The target was an AAA family ATPase from Actinomycetes, possibly a single domain of it, with the sequence: MHCVFLNGTVGVGKTSTADALADLLTIRGVPNAVIDLDWLRFAWPAPTGDPFNRRLELANLSAVIPNFRAGGTRLLVLAGVIEGTLQREEYEQVLDQLLVVRLEASPATVQHRLRRRHDPLDPSLDWHLDRAIELKAILSSADVDDAVLHTDGRDPRSVASAVLGVLEQQWPTSHIQMAAGDEVTQ

The starting design was a 68-residue minibinder with the sequence: MVKYYGQLITEEAVALVEEIVALQKKVAAKKGIISELHYFRPRQLEGESDEAYEARLRKEIEELKKQL

Structure prediction before any mutation:
């Protein structure tokens, strides 16, 4: 099973891009699944020393991967965050074939997308805005991505098409090329 | 053999991948457009020999040079 990890800061469009990529894969007849890693770690309370529940996320991911593989998934799309080499290595221990693609956008675009998603009176908005900028800087220096795509002014389908292009270039014999290698009546 | 973005590959392969990234950035700059792709580091395929990987990287370098 091959995996693409959509890396990026809060508000960069990882989930929208993952959904659009799954649609493109389905049209091409590629068995696929999408995991938003936030849904594997969103639990309260978080343990002391692990405020983002990264241990819980990895445990849940490790538990679900065999189910997707047994169900025939050929490409798994992950939306999440890799902030450093140690985190990348942890995912590589759980995942078979991993390609990390970072989605990039300007600070203005990231903040604009976040403000549109939040109630202006949401007490968490300032935290999300500050975290998005901090995390963007961390990811820019982390040097853990196999590819980087610019997303400013692009819709999720355009970005997903670019991700698919990188996947096809990396795995020419993979099931991403099923439309070329499978019996598809044209 | 060195560790490079979660791979154990030859030093020659590292140098070729770094040349590819540099060429990709030059191609984007020459086009004078907002390129979707900033860069992409091609990874060694499962079962691909070091020699085959290096040959594939050299071919990509030549393709990128044609765009300059």
């Amino acid at each position: 099973m091959h995996c693409v990890f959509l890396n990026g800061t809060v508000g960069v469009g990882k989930t929208s891009t993952a959904d659009a990529l799954a649609d493109l894969l389905t049209i091409r007849g590629v068995p696929n699944a999408v995991i938003d890693l936030d849904w594997l770690r969103f639990a309260w309370p978080a343990p002391t020393g692990d405020p983002f529940n990264r241990r819980l996320e990895l445990a849940n991911l490790s538990a679900v991967i065999p189910n997707f593989r047994a169900g025939g998934t050929r490409l798994l799309v992950l939306a999440g965050v890799i902030e450093g080499t140690l985190q990348r290595e942890e995912y590589e221990q759980v995942l078979d074939q991993l390609l990390v693609v970072r989605l990039e956008a300007s600070p203005a675009t990231v903040q604009h997308r976040l403000r549109r998603r939040h109630d202006p009176l949401d007490p968490s908005l300032d935290w999300h805005l500050d975290r998005a900028i901090e995390l963007k800087a961390i990811l820019s220096s982390a040097d853990v991505d196999d590819a980087v795509l610019h997303t400013d002014g692009r819709d999720p389908r355009s970005v997903a098409s670019a991700v698919l292009g990188v996947l096809e270039q990396q795995w020419p014999t993979s099931h991403i090329q099923m439309a070329a290698g499978d019996e598809v009546t044209q | 053999m060195v560790k490079y973005y979660g791979q154990l590959i030859t030093e020659e392969a590292v140098a070729l991948v770094e040349e590819i990234v540099a060429l990709q950035k030059k191609v984007a700059a020459k086009k004078g457009i907002i390129s979707e792709l900033h860069y992409f580091r091609p990874r060694q395929l499962e079962g691909e020999s070091d020699e085959a990987y290096e040959a594939r990287l050299r071919k990509e370098i030549e393709e990128l040079k044609k765009q300059l």

The site centred on the target strand A147 to H150 and the acidic loop before it, D143 to D146. Binder E36, H38, Y39 and R41 paired with this stretch through backbone hydrogen bonds, while binder F40 rested against target A147, V166, Q169 and Q170. Salt bridges joined binder K3, E36, R41 and R43 to target E89, R154, D143 and D146, respectively.

None of the binders was made or assayed; all structures and binding effects were predicted. Each candidate was built on and compared with the parent sequence, meaning the best design up to that point.

Candidate 1 carried K3Y and L37E, and its predicted affinity was lower than that of the starting design. Binder position 3 lost its salt bridge to target E89. Position 37 exchanged nonpolar contact with target L149 for a salt bridge to R102 and a hydrogen bond to S140, but lay near the like-charged E104. Binder E36 also let go of target H150 and R154, so the new polar contacts apparently did not repay the losses.

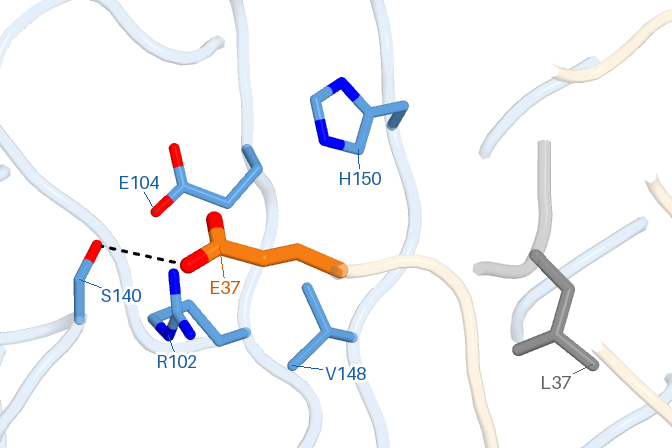
L37E near target R102, E104 and S140, with the old binder laid onto the new pose, the old side chain gray, the new one orange and target residues blue. Here and below, any dashes link polar atoms that lie close in one sampled model; some don't hold up in repeat predictions, and the text doesn't count them.

Between the parent sequence and candidate 2, with F40Y and L45F, the better predicted binder was by far the parent. The variant could not be placed reliably on the target. Binder L45 had only grazed target Q170 and W171, whereas F40 had occupied the patch around A147 and V166. An added hydroxyl may have fitted poorly there, although the mutations were not separated.

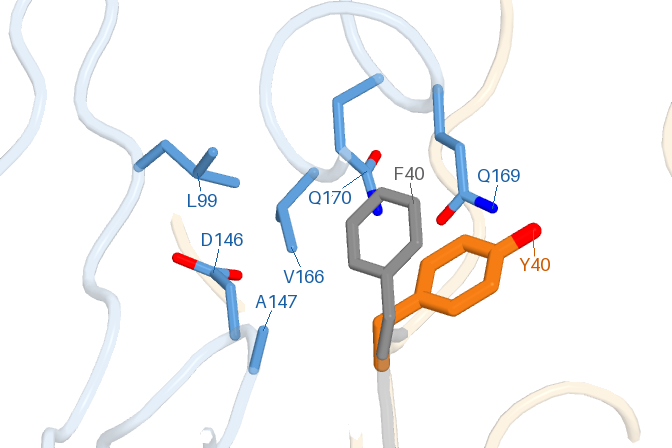
F40Y with target A147, V166, Q169 and Q170.

Once R41I and R43D were introduced in candidate 3, computed affinity fell sharply, and no dependable binding mode emerged. The two binder arginines had formed salt bridges with target D143 and D146. Removing both and adding a carboxylate probably turned attraction to the acidic loop into repulsion.

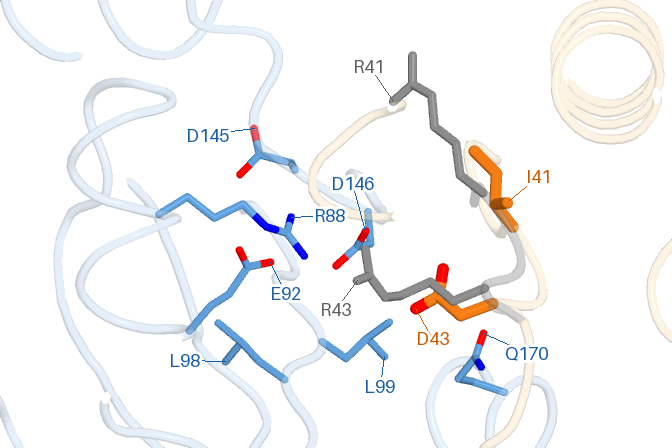
R43D and R41I near target R88, D145, D146 and Q170, with the variant laid onto the earlier pose.

With H38L and F40I, candidate 4 had a higher predicted affinity than the parent sequence and replaced it. Binder L38 kept the backbone bond to target V148 and the packing against V148 and H150, and also reached E104. I40 remained against target A147, V166 and Q170, though not Q169. Elsewhere, binder K3 switched from target E89 to E92, and Y5 gained contact with target R88 and D145. Aliphatic side chains seemed to suit this strand, but neither mutation could be credited alone.

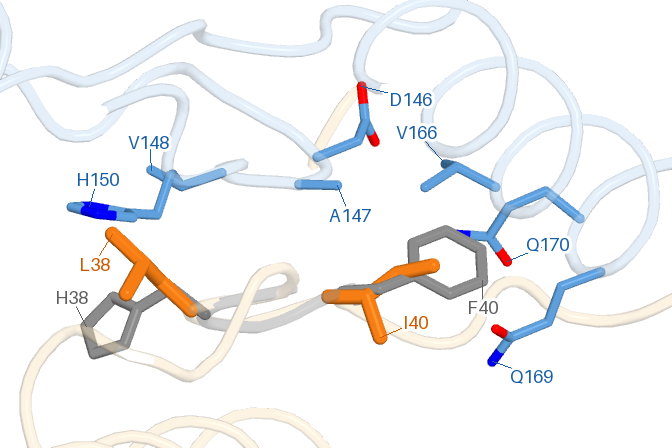
F40I and H38L with target A147, V148, H150, V166 and Q170.

Of candidate 5, bearing K3E and Y39K, and the new parent sequence, the parent was predicted to bind much better. The variant's position was uncertain. Reversing the charge of binder K3 presumably broke its salt bridge with target E92, and lysine may have been a poor substitute for Y39, which had covered target V148 and hydrogen-bonded to D143.

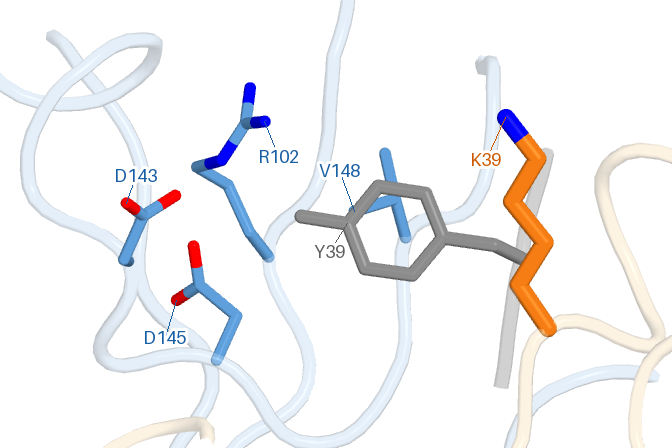
Y39K with target R102, D143, D145 and V148.

When I34L and Y39D entered the sequence in candidate 6, expected affinity dropped steeply. The binder adopted a different pose, giving up the contacts of I34 with target R154 and of Y39 with target D143 and V148. L34 now met target F42, while D39 lay against target V10 and V81, near the target's D38 and salt-bridged to the target's R41. An aspartate facing the acidic loop plausibly disfavored the original arrangement.

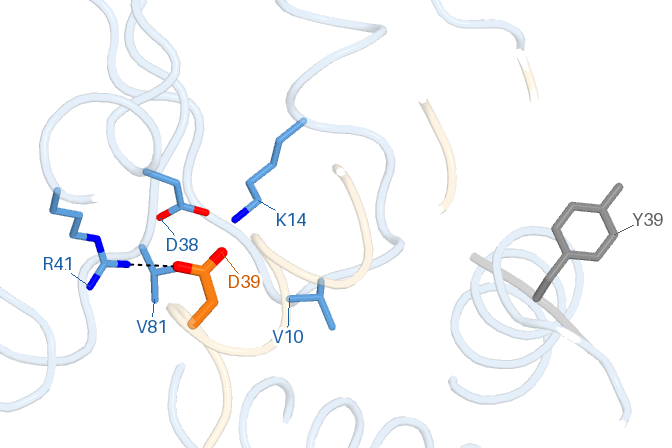
Y39D near target V10, D38, R41 and V81, with the old binder laid onto the new pose.

Candidate 7 combined G6A with E36H, and its modelled affinity was far below the parent's. No trustworthy complex was obtained. The backbone of binder G6 had bonded to target E92, and E36 had paired with target H150 and formed a salt bridge with R154. Losing either glycine's conformational freedom or glutamate's charge could have been responsible.

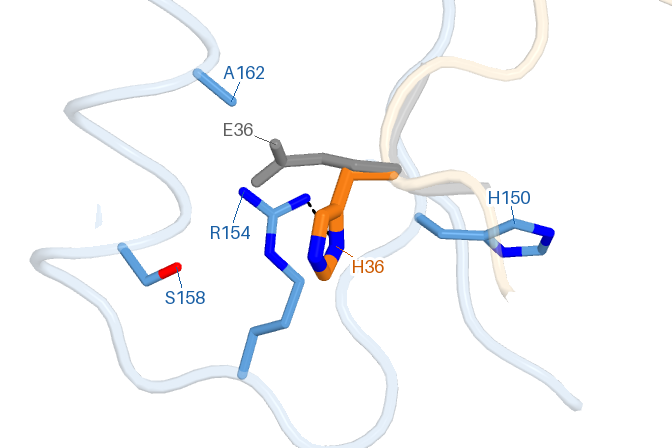
E36H with target H150, R154, S158 and A162.

Comparing candidate 8, E36T with R41E, against the parent sequence, the prediction strongly favored the parent. Again the variant lacked a well-defined pose. Threonine could not reproduce the salt bridge to target R154, and glutamate at binder position 41 would be expected to repel target D143, the arginine's former partner.

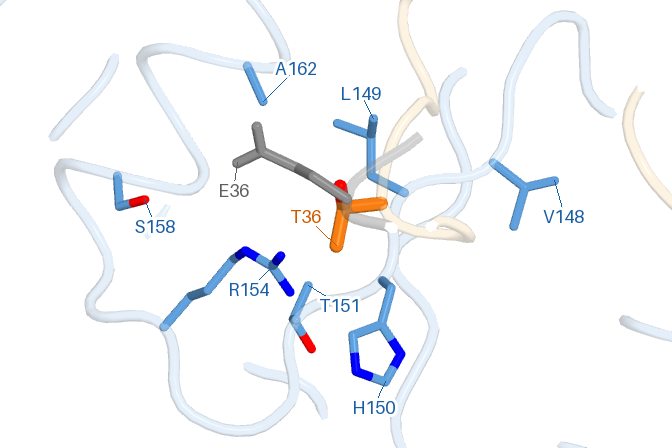
E36T near target H150, R154 and A162, with the variant laid onto the earlier pose.

With G6N and S35N in place, candidate 9 was predicted to bind far more weakly. Binder N6 touched target E92 without glycine's backbone hydrogen bond, and neighboring Y5 lost its backbone bond to target R88. Position 35 remained marginal, and binder K25 gained a salt bridge to target D143. Disturbance of the glycine loop was a possible cause, though these modest changes did not fully explain so large a drop.

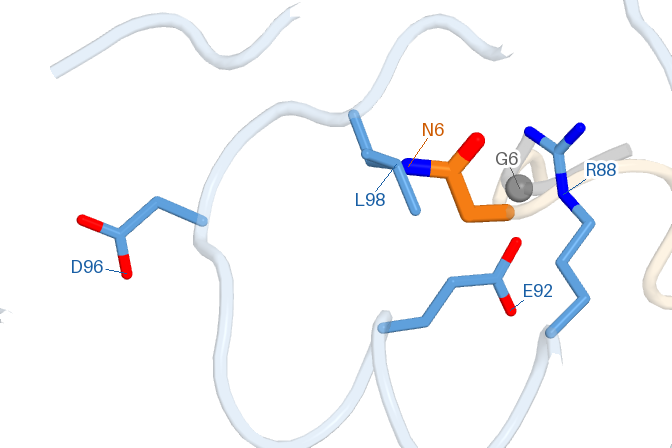
G6N with target R88, E92, D96 and L98.

Candidate 10 contained A15E and S35G, and its computed affinity was about the same as that of the parent sequence, which was retained. Binder position 15, in the first helix, had no stable target contact before or after. S35 had only brushed target H150 and R154, so glycine apparently gave up little.

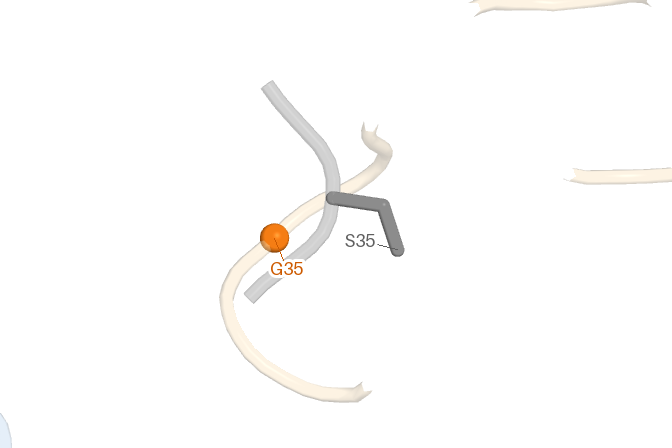
S35G, with no target residue near enough to be drawn.

Between the parent sequence and candidate 11, with S35G and L45Y, the better predicted binder was the variant, which became the parent. Binder Y45 lay against target P172, as leucine had, and G35 scarcely met target H150. Binder Y39 gained a hydrogen bond to target R102, while L38 lost contact with target E104. Aromatic rings stack well on proline, and S35G had made little difference alongside A15E, so L45Y was the likelier contributor.

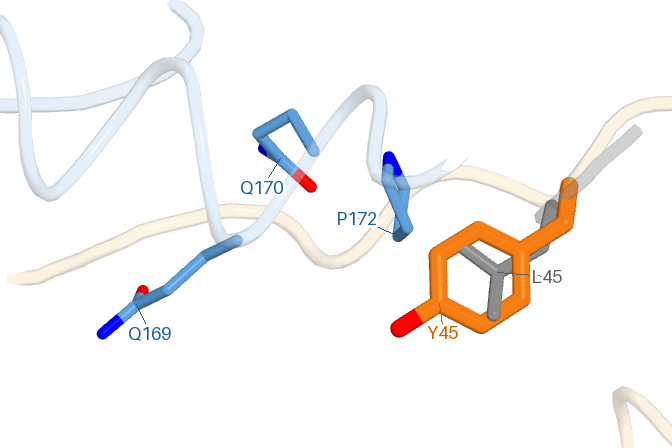
L45Y with target Q169, Q170 and P172.

Once L37Q and L38M were added in candidate 12, predicted affinity was much lower. Binder L37 had packed against target L149, but glutamine only skimmed that area. M38 preserved leucine's contacts and added target E104. Binder Y39 lost its hydrogen bonds to target R102 and D143, while binder Y5 engaged D143. Weaker nonpolar packing and the disturbance of Y39 may both have mattered.

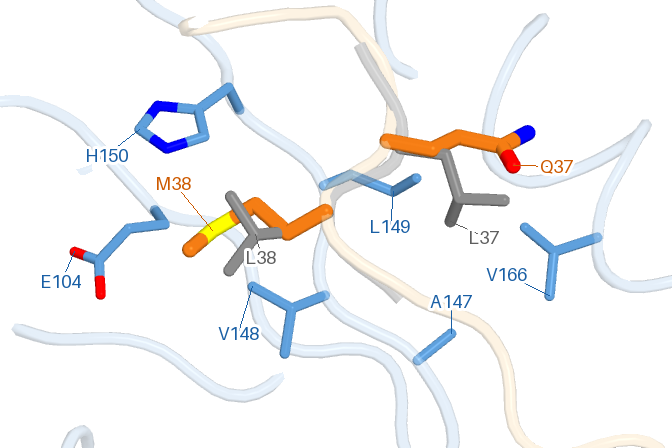
L38M and L37Q with target E104, V148, L149 and H150.

Candidate 13 carried I34T and E60M; its modelled affinity exceeded the parent's, and both mutations were carried forward. Binder I34 had no persistent target contact by this stage, and threonine only grazed target R154. Position 60, in the second helix, made no stable contact in either form. Binder R41 gained packing against target D146, and I40 lost contact with target V166. These small shifts did not explain the gain.

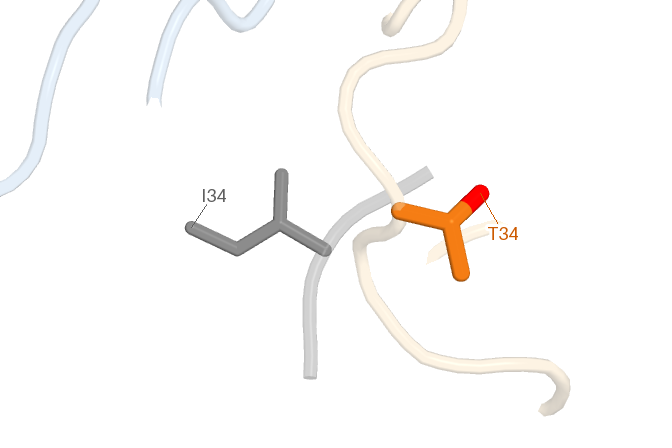
I34T, with the old binder laid onto the new pose and no target residue close enough to show.

Of the parent sequence and candidate 14, bearing I33Y and Y39F, the parent was expected to bind better. Either residue at binder position 33 rested on target H150. F39 kept the backbone pairing and packing with target V148 but lost the hydrogen bonds to R102 and D143, along with the packing against D143. This pointed to the tyrosine hydroxyl, without excluding a cost from I33Y.

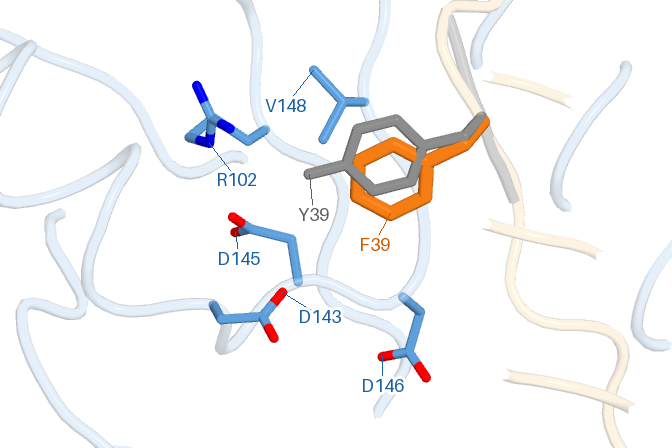
Y39F with target R102, D143 and V148.

After L38P and Y39D were introduced in candidate 15, computed affinity fell greatly, and the binder had no reliable placement. Proline lacks an amide hydrogen and probably disrupted the backbone pairing with target V148. Aspartate removed the ring that had covered V148 and would have put negative charge near target D143.

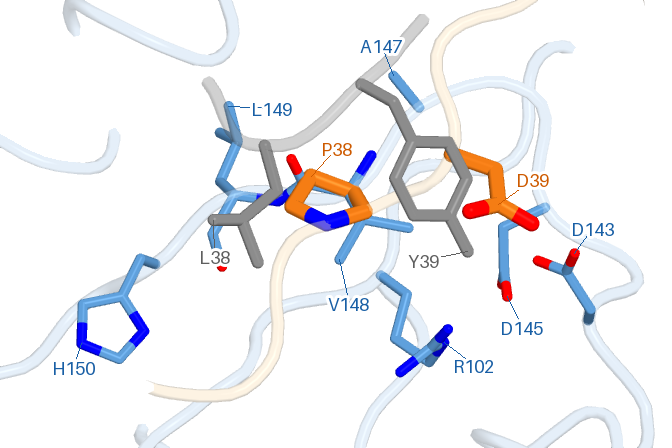
Y39D and L38P near target R102, D143, V148 and H150, with the variant laid onto the earlier pose.

Candidate 16, with L37V and R43K, had a lower predicted affinity than the parent sequence. Binder V37 still met target L149. K43 retained the salt bridge to target D146 and the backbone bond to Q170, adding packing against L99 and D146. The only evident loss was the packing of binder Y39 against target D143, so the contacts offered little explanation.

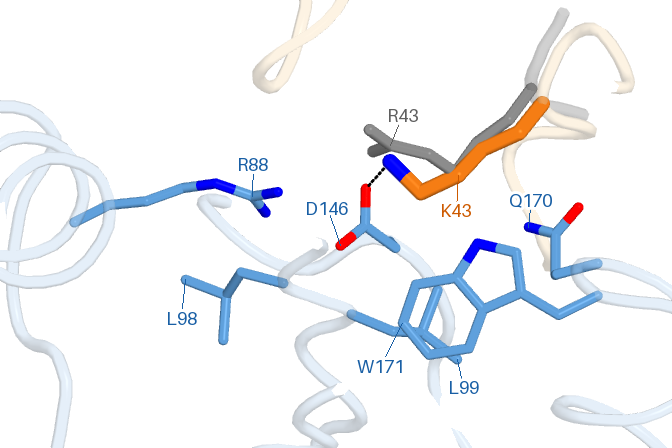
R43K with target R88, L99, D146 and Q170.

Between candidate 17, carrying K25I and R43H, and the parent sequence, the parent was much the stronger predicted binder. Binder position 25 lost a faint contact with target D143. H43, likely mostly uncharged, formed a hydrogen bond to target D146 in place of the salt bridge. Binder Y39 also disengaged from target R102 and D143, although Y5 gained contact with the latter. Reduced positive charge near the acidic loop was a plausible cause.

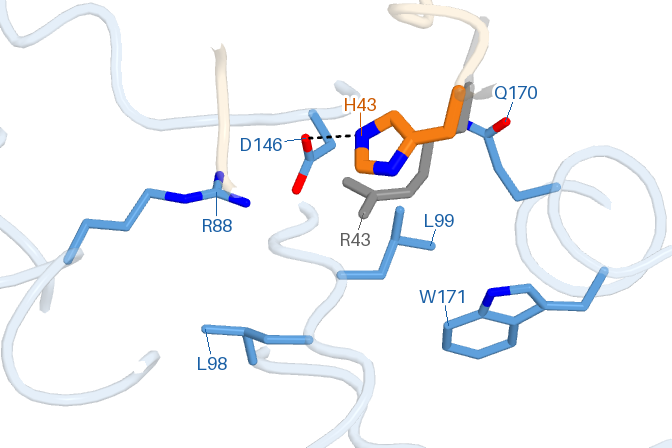
R43H with target R88, D146, Q170 and W171.

With L38I and R43K in the sequence, candidate 18 was predicted to lose affinity. Binder I38 kept the strand contacts and added target E104, and K43 preserved arginine's contacts. Binder Y5 and I40 gained contact with target D143 and V166, respectively, but Y39 lost its bond to target R102 and its packing against D143. Both R43K candidates fared worse, suggesting a preference for arginine, although neither isolated it.

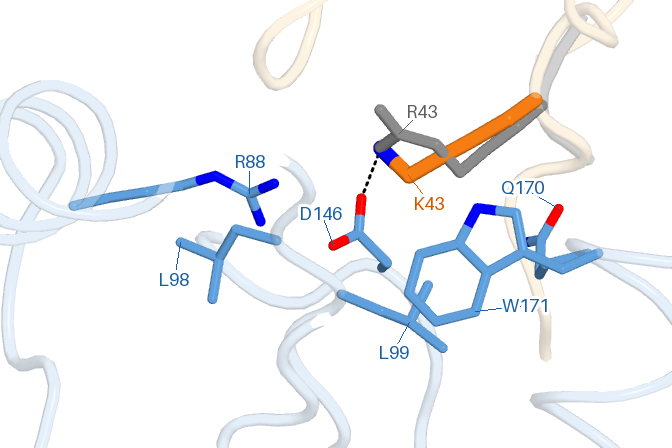
R43K with target R88, L98, D146 and Q170.

The best design overall was candidate 13, which was predicted to bind far better than the starting design. It had accumulated I34T, S35G, H38L, F40I, L45Y and E60M, giving the sequence: MVKYYGQLITEEAVALVEEIVALQKKVAAKKGITGELLYIRPRQYEGESDEAYEARLRKMIEELKKQL

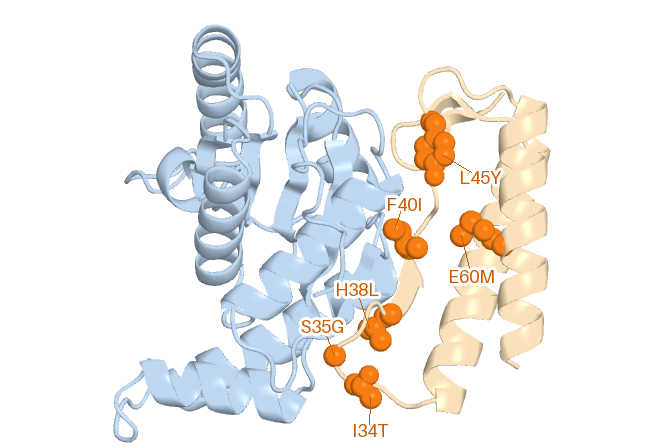
The final complex, with the target pale blue, the binder pale orange and side chains that differ from the start as orange spheres.

Taken together, the predictions favored a binder whose residues 36 to 41 paired their backbone with target D146, V148 and H150. Along this segment they preferred aliphatic side chains: leucine at 37 against target L149, leucine at 38 against V148 and H150, and isoleucine at 40 against A147 and Q170. They also favored tyrosine at 39, bridging target R102 and D143, and arginines at 41 and 43, facing target D143 and D146. At the edges, the preferred design set K3, Y5 and G6 against the region of target R88 and E92, I33 on target H150, and Y45 on target P172.

The predictions disfavored acidic residues at binder positions 39, 41 and 43, polar residues at 37, proline in the pairing strand, and replacement of K3, G6 or E36. Even candidates containing the conservative Y39F, F40Y or R43K fell behind. Because mutations always came in pairs, these preferences for individual positions remained inferences.